Scientist: The site on this DUF503 domain-containing protein, from the FCB group, poses a chemical problem: a helical face crowded with carboxylates lies beside a strand that mixes hydrophobic and acidic residues. How can a nanobody accommodate both?

The target sequence is: MVVLVGEIQLHLPESSSLKDKRQVIKSLKERIGSRFNVSVAEVDFNELWQRSTVGIAVVSSAMDHAEEVMSKVVDFVERDGRAQVLDVIVEDR

The starting nanobody is: QLQLVESGGGLVQAGGSMRLSCAASRNIKYTAVGWHRQAPGKQRELVAKIYKGNTDYADSVKGRFTISRDNTKNTVYLQMNSLKVEDTAVYYCAAGFSFSSLNYWGQGTQVTVSS

Here is the predicted structure of the unmutated complex.
Amino acid sequence: MVVLVGEIQLHLPESSSLKDKRQVIKSLKERIGSRFNVSVAEVDFNELWQRSTVGIAVVSSAMDHAEEVMSKVVDFVERDGRAQVLDVIVEDR
Amino acid sequence: QLQLVESGGGLVQAGGSMRLSCAASRNIKYTAVGWHRQAPGKQRELVAKIYKGNTDYADSVKGRFTISRDNTKNTVYLQMNSLKVEDTAVYYCAAGFSFSSLNYWGQGTQVTVSS
Repeated sequence: MVVLVGEIQLHLPESSSLKDKRQVIKSLKERIGSRFNVSVAEVDFNELWQRSTVGIAVVSSAMDHAEEVMSKVVDFVERDGRAQVLDVIVEDR
Repeated sequence: QLQLVESGGGLVQAGGSMRLSCAASRNIKYTAVGWHRQAPGKQRELVAKIYKGNTDYADSVKGRFTISRDNTKNTVYLQMNSLKVEDTAVYYCAAGFSFSSLNYWGQGTQVTVSS
């Protein structure tokens, strides 16, 4: 069993309120959860209008598969375009 | 954790060629990978980066350096041709899960170009 965790650090330049940010993050979390077999949550900067860290956990039988899923999740967030990816920190657990 | 180890550096005469290698401790198929360098007294600078078929090169190395990778060997290469004294630096391999962010770094390999 392998567990891969990722922290995706986001900037939302067009967000003008906490409500605006939360709508985007909620949408991202829901779409990630529906498309990928991962656990997803906002894990930092919950109170900021233009920042968020989204945490991802992938459980798999193979590290290659877990890395593929993580890469696709990051790619999905980047293609969405409402949030800019500032940093992605990935760690084995 | 993902670990990166550079090799292939050393002393070379100006006009010569050298290939650097970077061995990754696991699969790098799904990562952005690249090379940076730091000359004495200067800031670390991007040399070359590759992610999903997209490449980026510093202007100072375009046409002379080529980044490539072999996913079956978990290895990244930097082919350096027509080397100049100005290319003298410590060269670092780097990797990450986005094109904009490379967060895993090797220890570096010295490249010295003599005239």

Colleague: Covering a carboxylate displaces water, so it generally calls for a hydrogen-bond donor or positive charge in return. All structures here, and all verdicts on binding, are computed rather than measured. Numbering is sequential along each chain, and substitutions are always in the binder.

Scientist: Which better describes N103→R, in CDR3: a stronger binder than the starting design, or a weaker one?

Colleague: Neither; it is predicted to bind about equivalently. N103 hydrogen-bonds to target D87. Arginine could in principle pair with that acid, but this design cannot be placed reliably, so its contacts are unknown. The starting design stays.

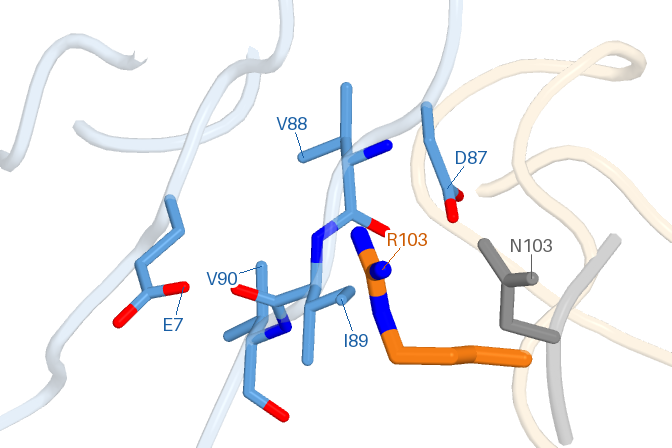
N103→R is overlaid on the earlier pose, with the old side chain gray, the new one orange, and target residues, including D87 and I89, blue. In every panel, a dashed line is a polar contact in that particular model; the discussion ignores those that don't recur across predictions.

Scientist: Does N27→P/F97→N compromise recognition of the target?

Colleague: Yes, predicted recognition suffers, and no clear binding position emerges. N27 in CDR1 hydrogen-bonds to target D64, while F97 in CDR3 rests against target E67 and V90. Proline removes a donor and asparagine gives up hydrophobic surface, so either could be responsible.

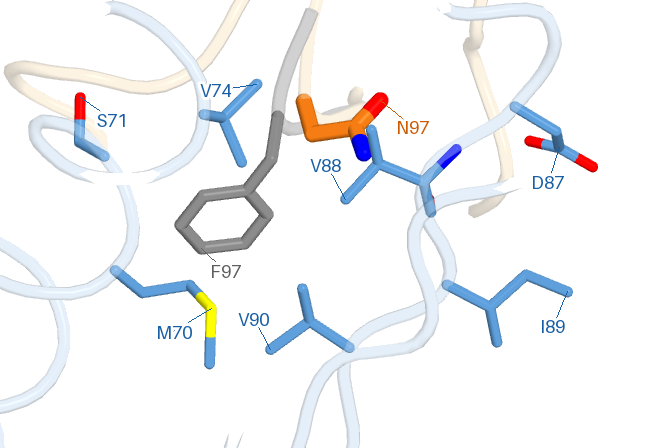
F97→N is overlaid on the earlier pose near target M70, V88 and V90.

Scientist: For binding, is F97→L/S101→T an upgrade or a downgrade?

Colleague: A predicted downgrade, with uncertain placement. Leucine may fit against target E67 and V90 less well than the ring, or threonine may disturb the hydrogen bond from CDR3's S101 to target D87. This pair cannot separate those effects.

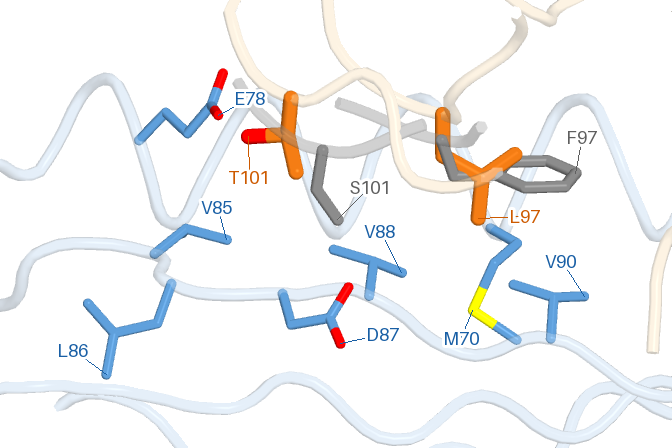
F97→L/S101→T is shown with target V85, L86, D87, V88 and V90.

Scientist: Does N103→D make a stronger binder or a weaker one?

Colleague: A weaker one in the prediction, with no dependable pose. Aspartate resembles asparagine in shape, but replaces the donor facing target D87 with a negative charge, which probably repels it.

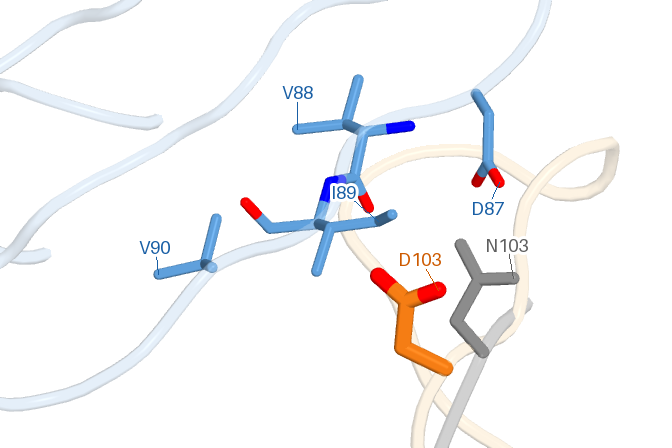
N103→D is overlaid on the earlier pose beside target D87 through V90.

Scientist: Does F99→A, in CDR3, compromise recognition?

Colleague: No, predicted recognition improves, making this the best design so far. F99 only grazes target E78, whereas A99 hydrogen-bonds to it through the backbone. Removing the ring may let the loop settle closer. Elsewhere, binder K29 gains a salt bridge to target D64, although binder S101 and Y104 lose hydrogen bonds to the strand.

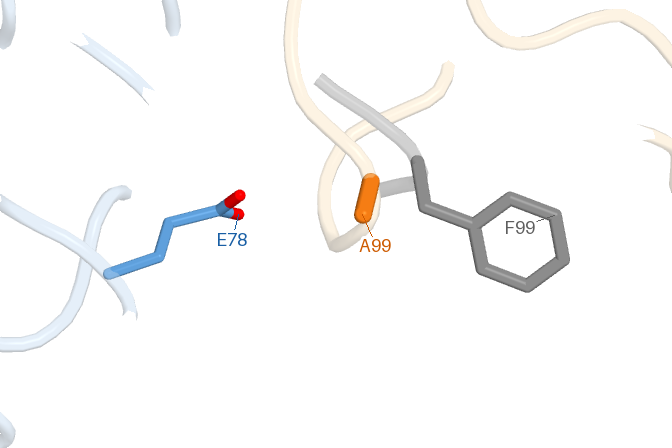
F99→A is shown beside target E78.

Scientist: With A99 carried forward, is N103→M/Y104→W an upgrade or a downgrade?

Colleague: A large predicted downgrade, leaving the pose unresolved. N103 now hydrogen-bonds to target D87 and the L86 backbone, which methionine's side chain cannot reproduce. Y104 only brushes target V88 and I89, but the bulkier tryptophan could also interfere.

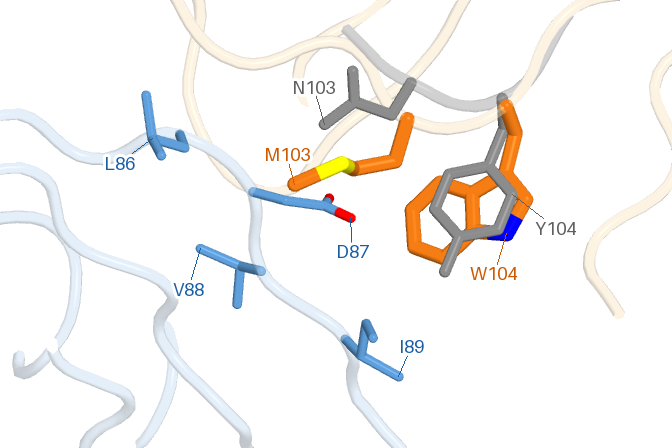
N103→M/Y104→W is overlaid on the earlier pose along target L86 through I89.

Scientist: Is K52→N/F97→L stronger or weaker than the best design so far?

Colleague: Much weaker, as modelled, with no reliable placement. K52 in CDR2 forms a salt bridge with target D75 and a hydrogen bond with S71; asparagine lacks its charge and reach. Leucine meanwhile replaces the ring lying on target V88 and V90, so contacts with both helix and strand may suffer.

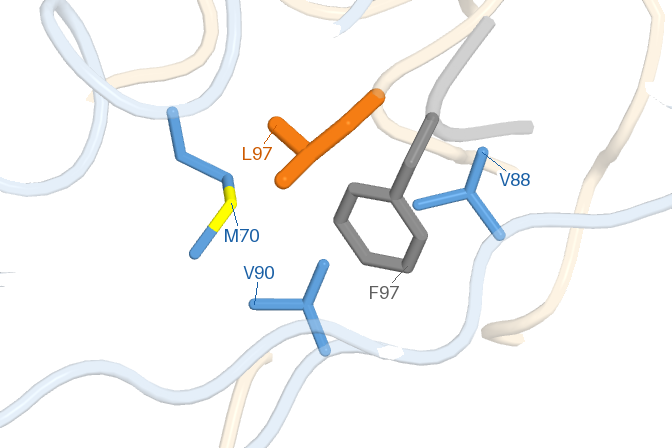
F97→L is shown with target M70, V88 and V90.

Scientist: Does Y30→N/Y51→F compromise recognition?

Colleague: Yes, severely in the prediction, and the new contacts are uncertain. Y30 in CDR1 lies across target E67, E68 and S71 and hydrogen-bonds to D64, a span asparagine is unlikely to cover. Y51 in CDR2 hydrogen-bonds to target D75, and phenylalanine lacks the hydroxyl for that.

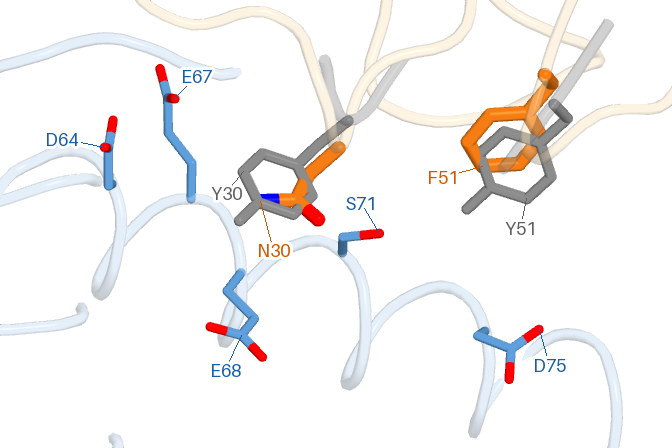
Y30→N/Y51→F is shown with target D64, E67, E68, S71 and D75.

Scientist: Is K52→R/A99→F an upgrade or a downgrade?

Colleague: A steep computed downgrade, without a settled pose. Restoring F99 reverses a favorable substitution, which may explain the drop. Arginine keeps the positive charge, but its broader tip might also fit target S71 and D75 less well.

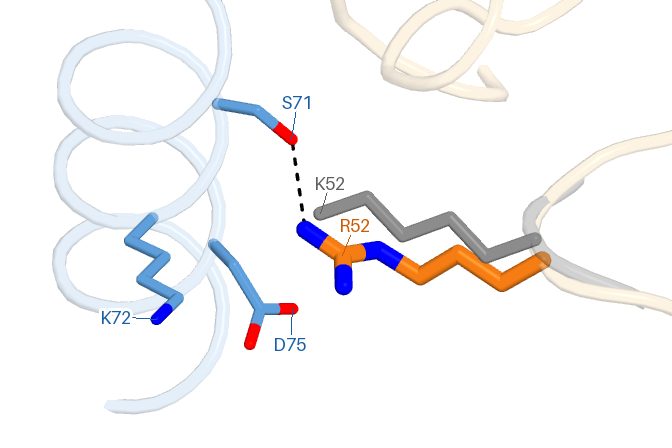
K52→R is shown with target S71, K72 and D75.

Scientist: Which describes Y30→L/F97→R, stronger or weaker?

Colleague: Far weaker, by prediction, with no trustworthy arrangement. Leucine lacks the ring and hydroxyl that Y30 lays along the target helix, while arginine brings charge to where F97 meets target V88 and V90. Both plausibly hurt.

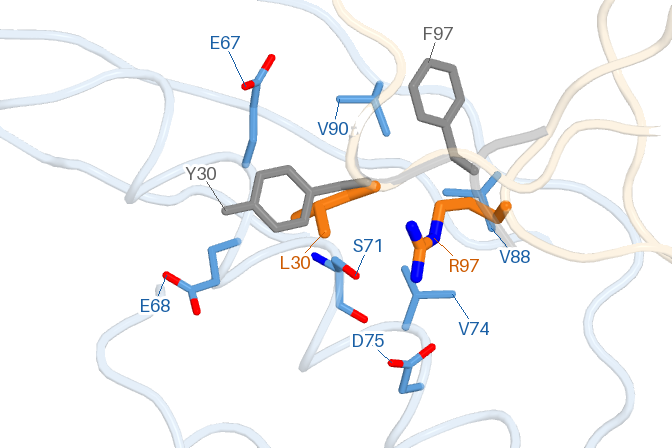
Y30→L/F97→R is overlaid on the earlier pose near target E67, S71, V88 and V90.

Scientist: Does N103→D compromise recognition now that A99 is present?

Colleague: Yes, modelled recognition falls sharply, and the pose is undefined. Aspartate's side chain cannot donate to target D87 or the L86 backbone. It scores poorly alone in both backgrounds, suggesting that negative charge is unwelcome here.

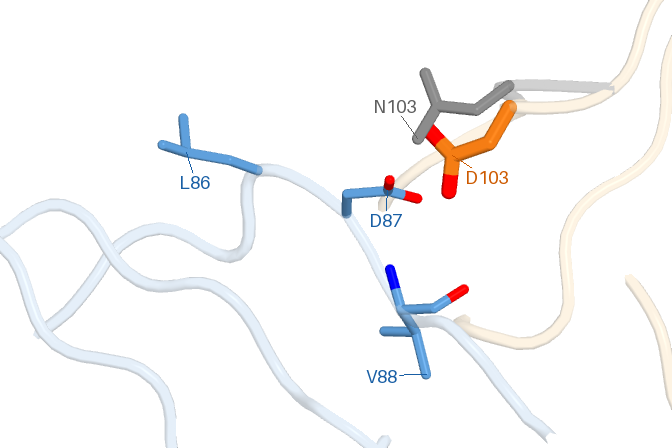
N103→D is overlaid on the earlier pose beside target L86, D87 and V88.

Scientist: Is K29→I, in CDR1, an upgrade or a downgrade?

Colleague: A predicted downgrade. The salt bridge to target D64 disappears, and isoleucine finds no lasting contact. Hydrogen bonds from binder N27, Y30 and K52 also go, and new contacts elsewhere apparently do not compensate.

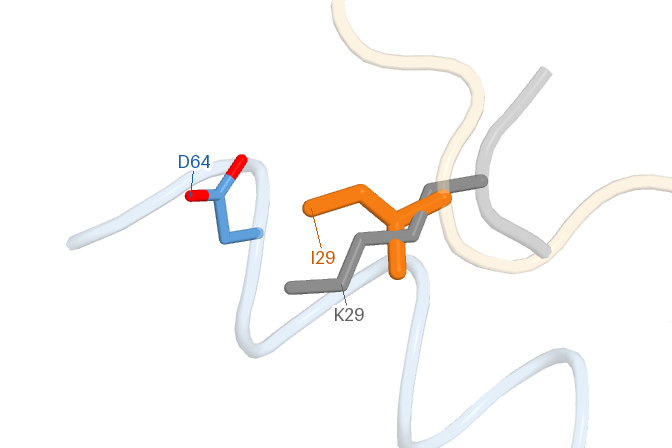
K29→I is shown beside target D64.

Scientist: Is T31→V/Y104→V a stronger binder or a weaker one?

Colleague: A stronger one, as computed, and it becomes the best design so far. The contacts do not readily explain why. Position 31 in CDR1 has no stable target contact before or after, and V104 loses tyrosine's light touch on target V88 and I89. Binder Q1 gains contacts with target D92, while K29 loses its salt bridge.

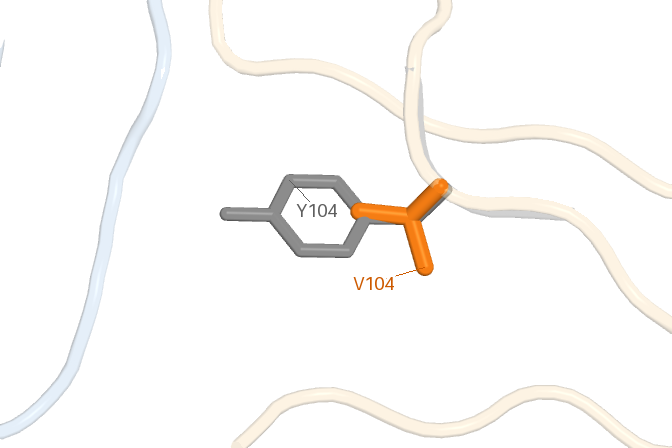
Y104→V is shown with the old binder overlaid on the new pose and no target residue close enough to draw.

Scientist: With both valines carried forward, does S101→D/N103→T compromise recognition?

Colleague: Yes, the predicted loss is large, and placement is uncertain. S101 and N103 both hydrogen-bond to target D87, with N103 also reaching the target V88 backbone. Aspartate probably repels D87, and threonine may be too short to replace asparagine.

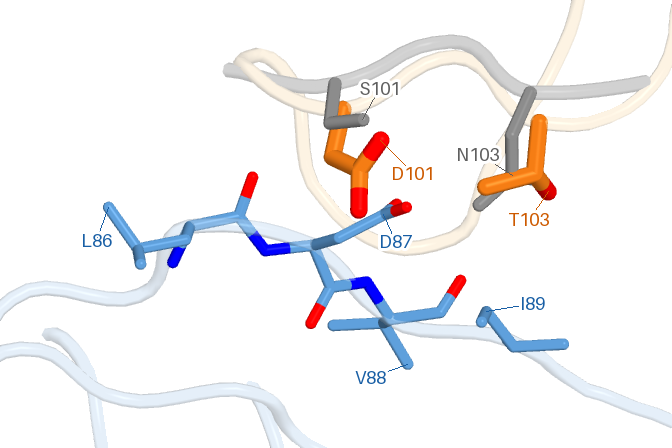
S101→D/N103→T is overlaid on the earlier pose along target L86 through I89.

Scientist: Is Y51→F/S101→D an upgrade or a downgrade?

Colleague: A major predicted downgrade, again without a clear pose. It removes the hydroxyl that bonds to target D75 and puts an acid beside target D87. Neither substitution appears alone, so their shares are unknown.

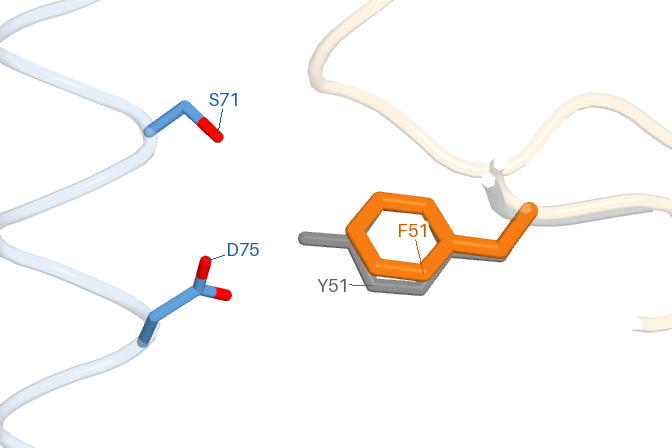
Y51→F is overlaid on the earlier pose near target S71 and D75.

Scientist: Does S101→T/V104→Y give a stronger binder or a weaker one?

Colleague: A stronger one in the prediction, and it is now the best design so far. T101 trades serine's hydrogen bond to target D87 for packing against V85 and L86, which may suit its extra methyl group. The restored Y104 only skims the strand. Binder K29 regains its salt bridge and A99 its backbone bond, so the credit is hard to assign.

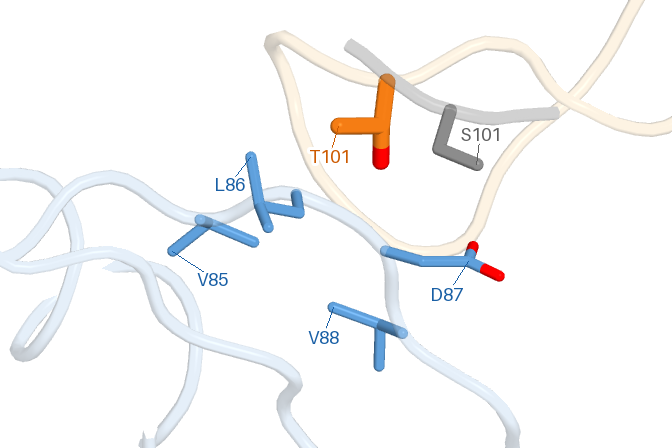
S101→T is shown with target V85 through V88.

Scientist: On that background, does Y30→P/N103→D compromise recognition?

Colleague: Yes, it is expected to suffer greatly, and no firm pose emerges. Proline removes the ring covering target E67, E68 and S71 and may distort CDR1. Aspartate again replaces a donor to target D87 with a like charge.

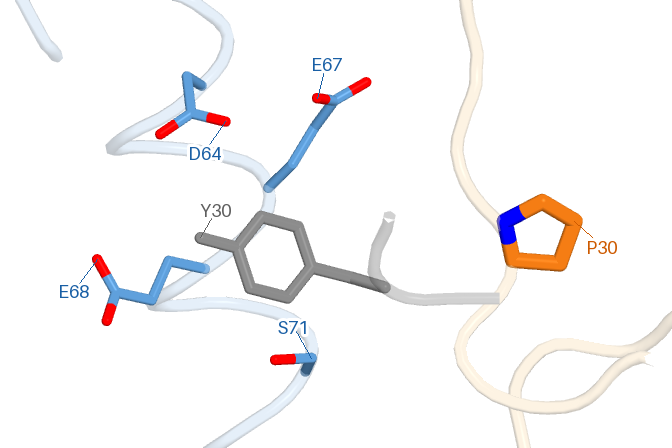
Y30→P is overlaid on the earlier pose near target D64, E67, E68 and S71.

Scientist: Is A99→V/T101→S an upgrade or a downgrade?

Colleague: A large computed downgrade. V99 loses the backbone bond to target E78, while S101 returns to target D87 and leaves V85 and L86. Serine is present in earlier favorable designs, which casts suspicion on valine's branched bulk without isolating it.

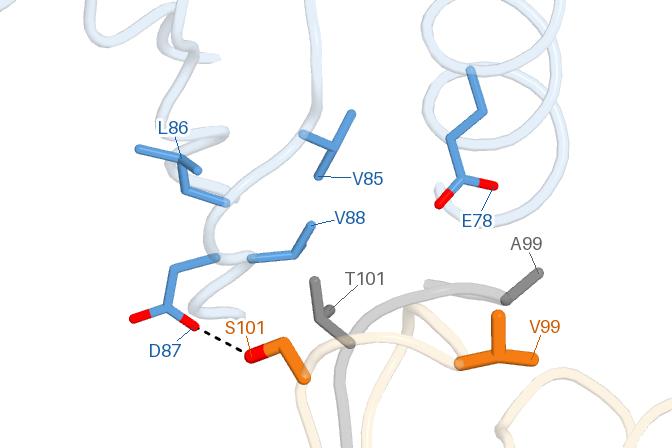
A99→V/T101→S is shown with target E78 and V85 through V88.

Scientist: Which better describes Y30→F/S98→T, stronger or weaker?

Colleague: Much weaker, by prediction, and the local contacts hardly explain it. F30 still covers target E67, E68 and S71, and T98 in CDR3 presses against target E78 and V88, which serine only grazes. However, binder K29 loses its salt bridge, Y51 its packing on target D75, and A99 its backbone bond, suggesting that the whole interface shifts.

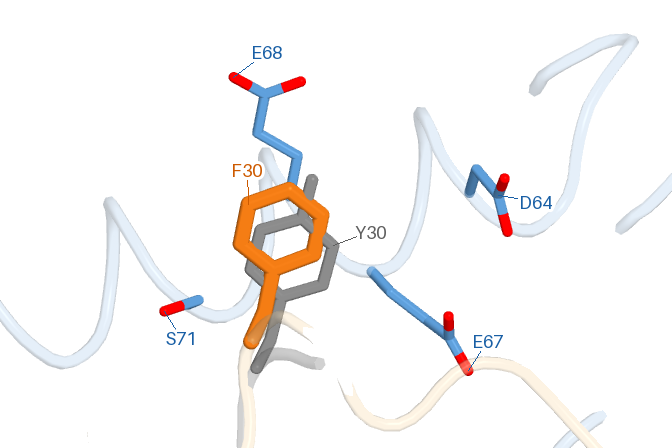
Y30→F is shown with target D64, E67, E68 and S71.

Scientist: Which design is best overall?

Colleague: The one carrying T31→V/F99→A/S101→T, with tyrosine back at 104. Its interface is confidently modelled, and it is predicted to bind far better than the start.

Its sequence is: QLQLVESGGGLVQAGGSMRLSCAASRNIKYVAVGWHRQAPGKQRELVAKIYKGNTDYADSVKGRFTISRDNTKNTVYLQMNSLKVEDTAVYYCAAGFSASTLNYWGQGTQVTVSS

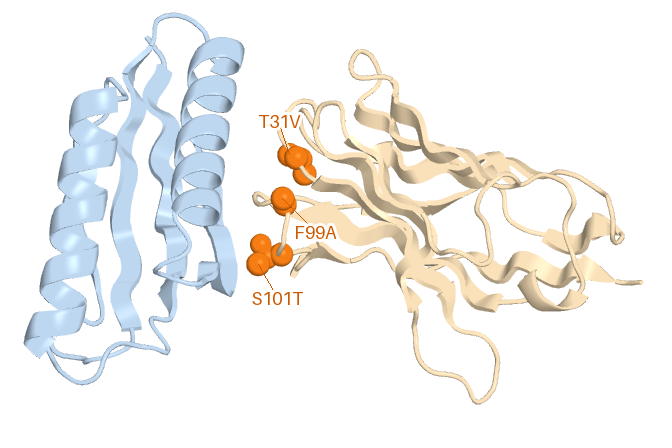
The final complex shows the target in pale blue and the binder in pale orange, with side chains that differ from the start as orange spheres.

Scientist: What does this target want from a binder?

Colleague: Along the acidic helix, the predictions favor positive charges and donors: binder K29 at target D64, binder R26 and N27 at target E67, and binder Y51 and K52 at target D75. They also favor keeping the binder's aromatic rings, Y30 across the helix and F97 on target V88 and V90, although those are only changed in pairs.

In CDR3, they favor a small residue at 99, whose backbone joins S100 in bonding to target E78, threonine at 101 against target V85 and L86, and a donor such as asparagine at 103 for target D87. They disfavor bulk at 99, trading lysine for isoleucine at 29, and an acid facing target D87, clearly at binder position 103 and probably at 101.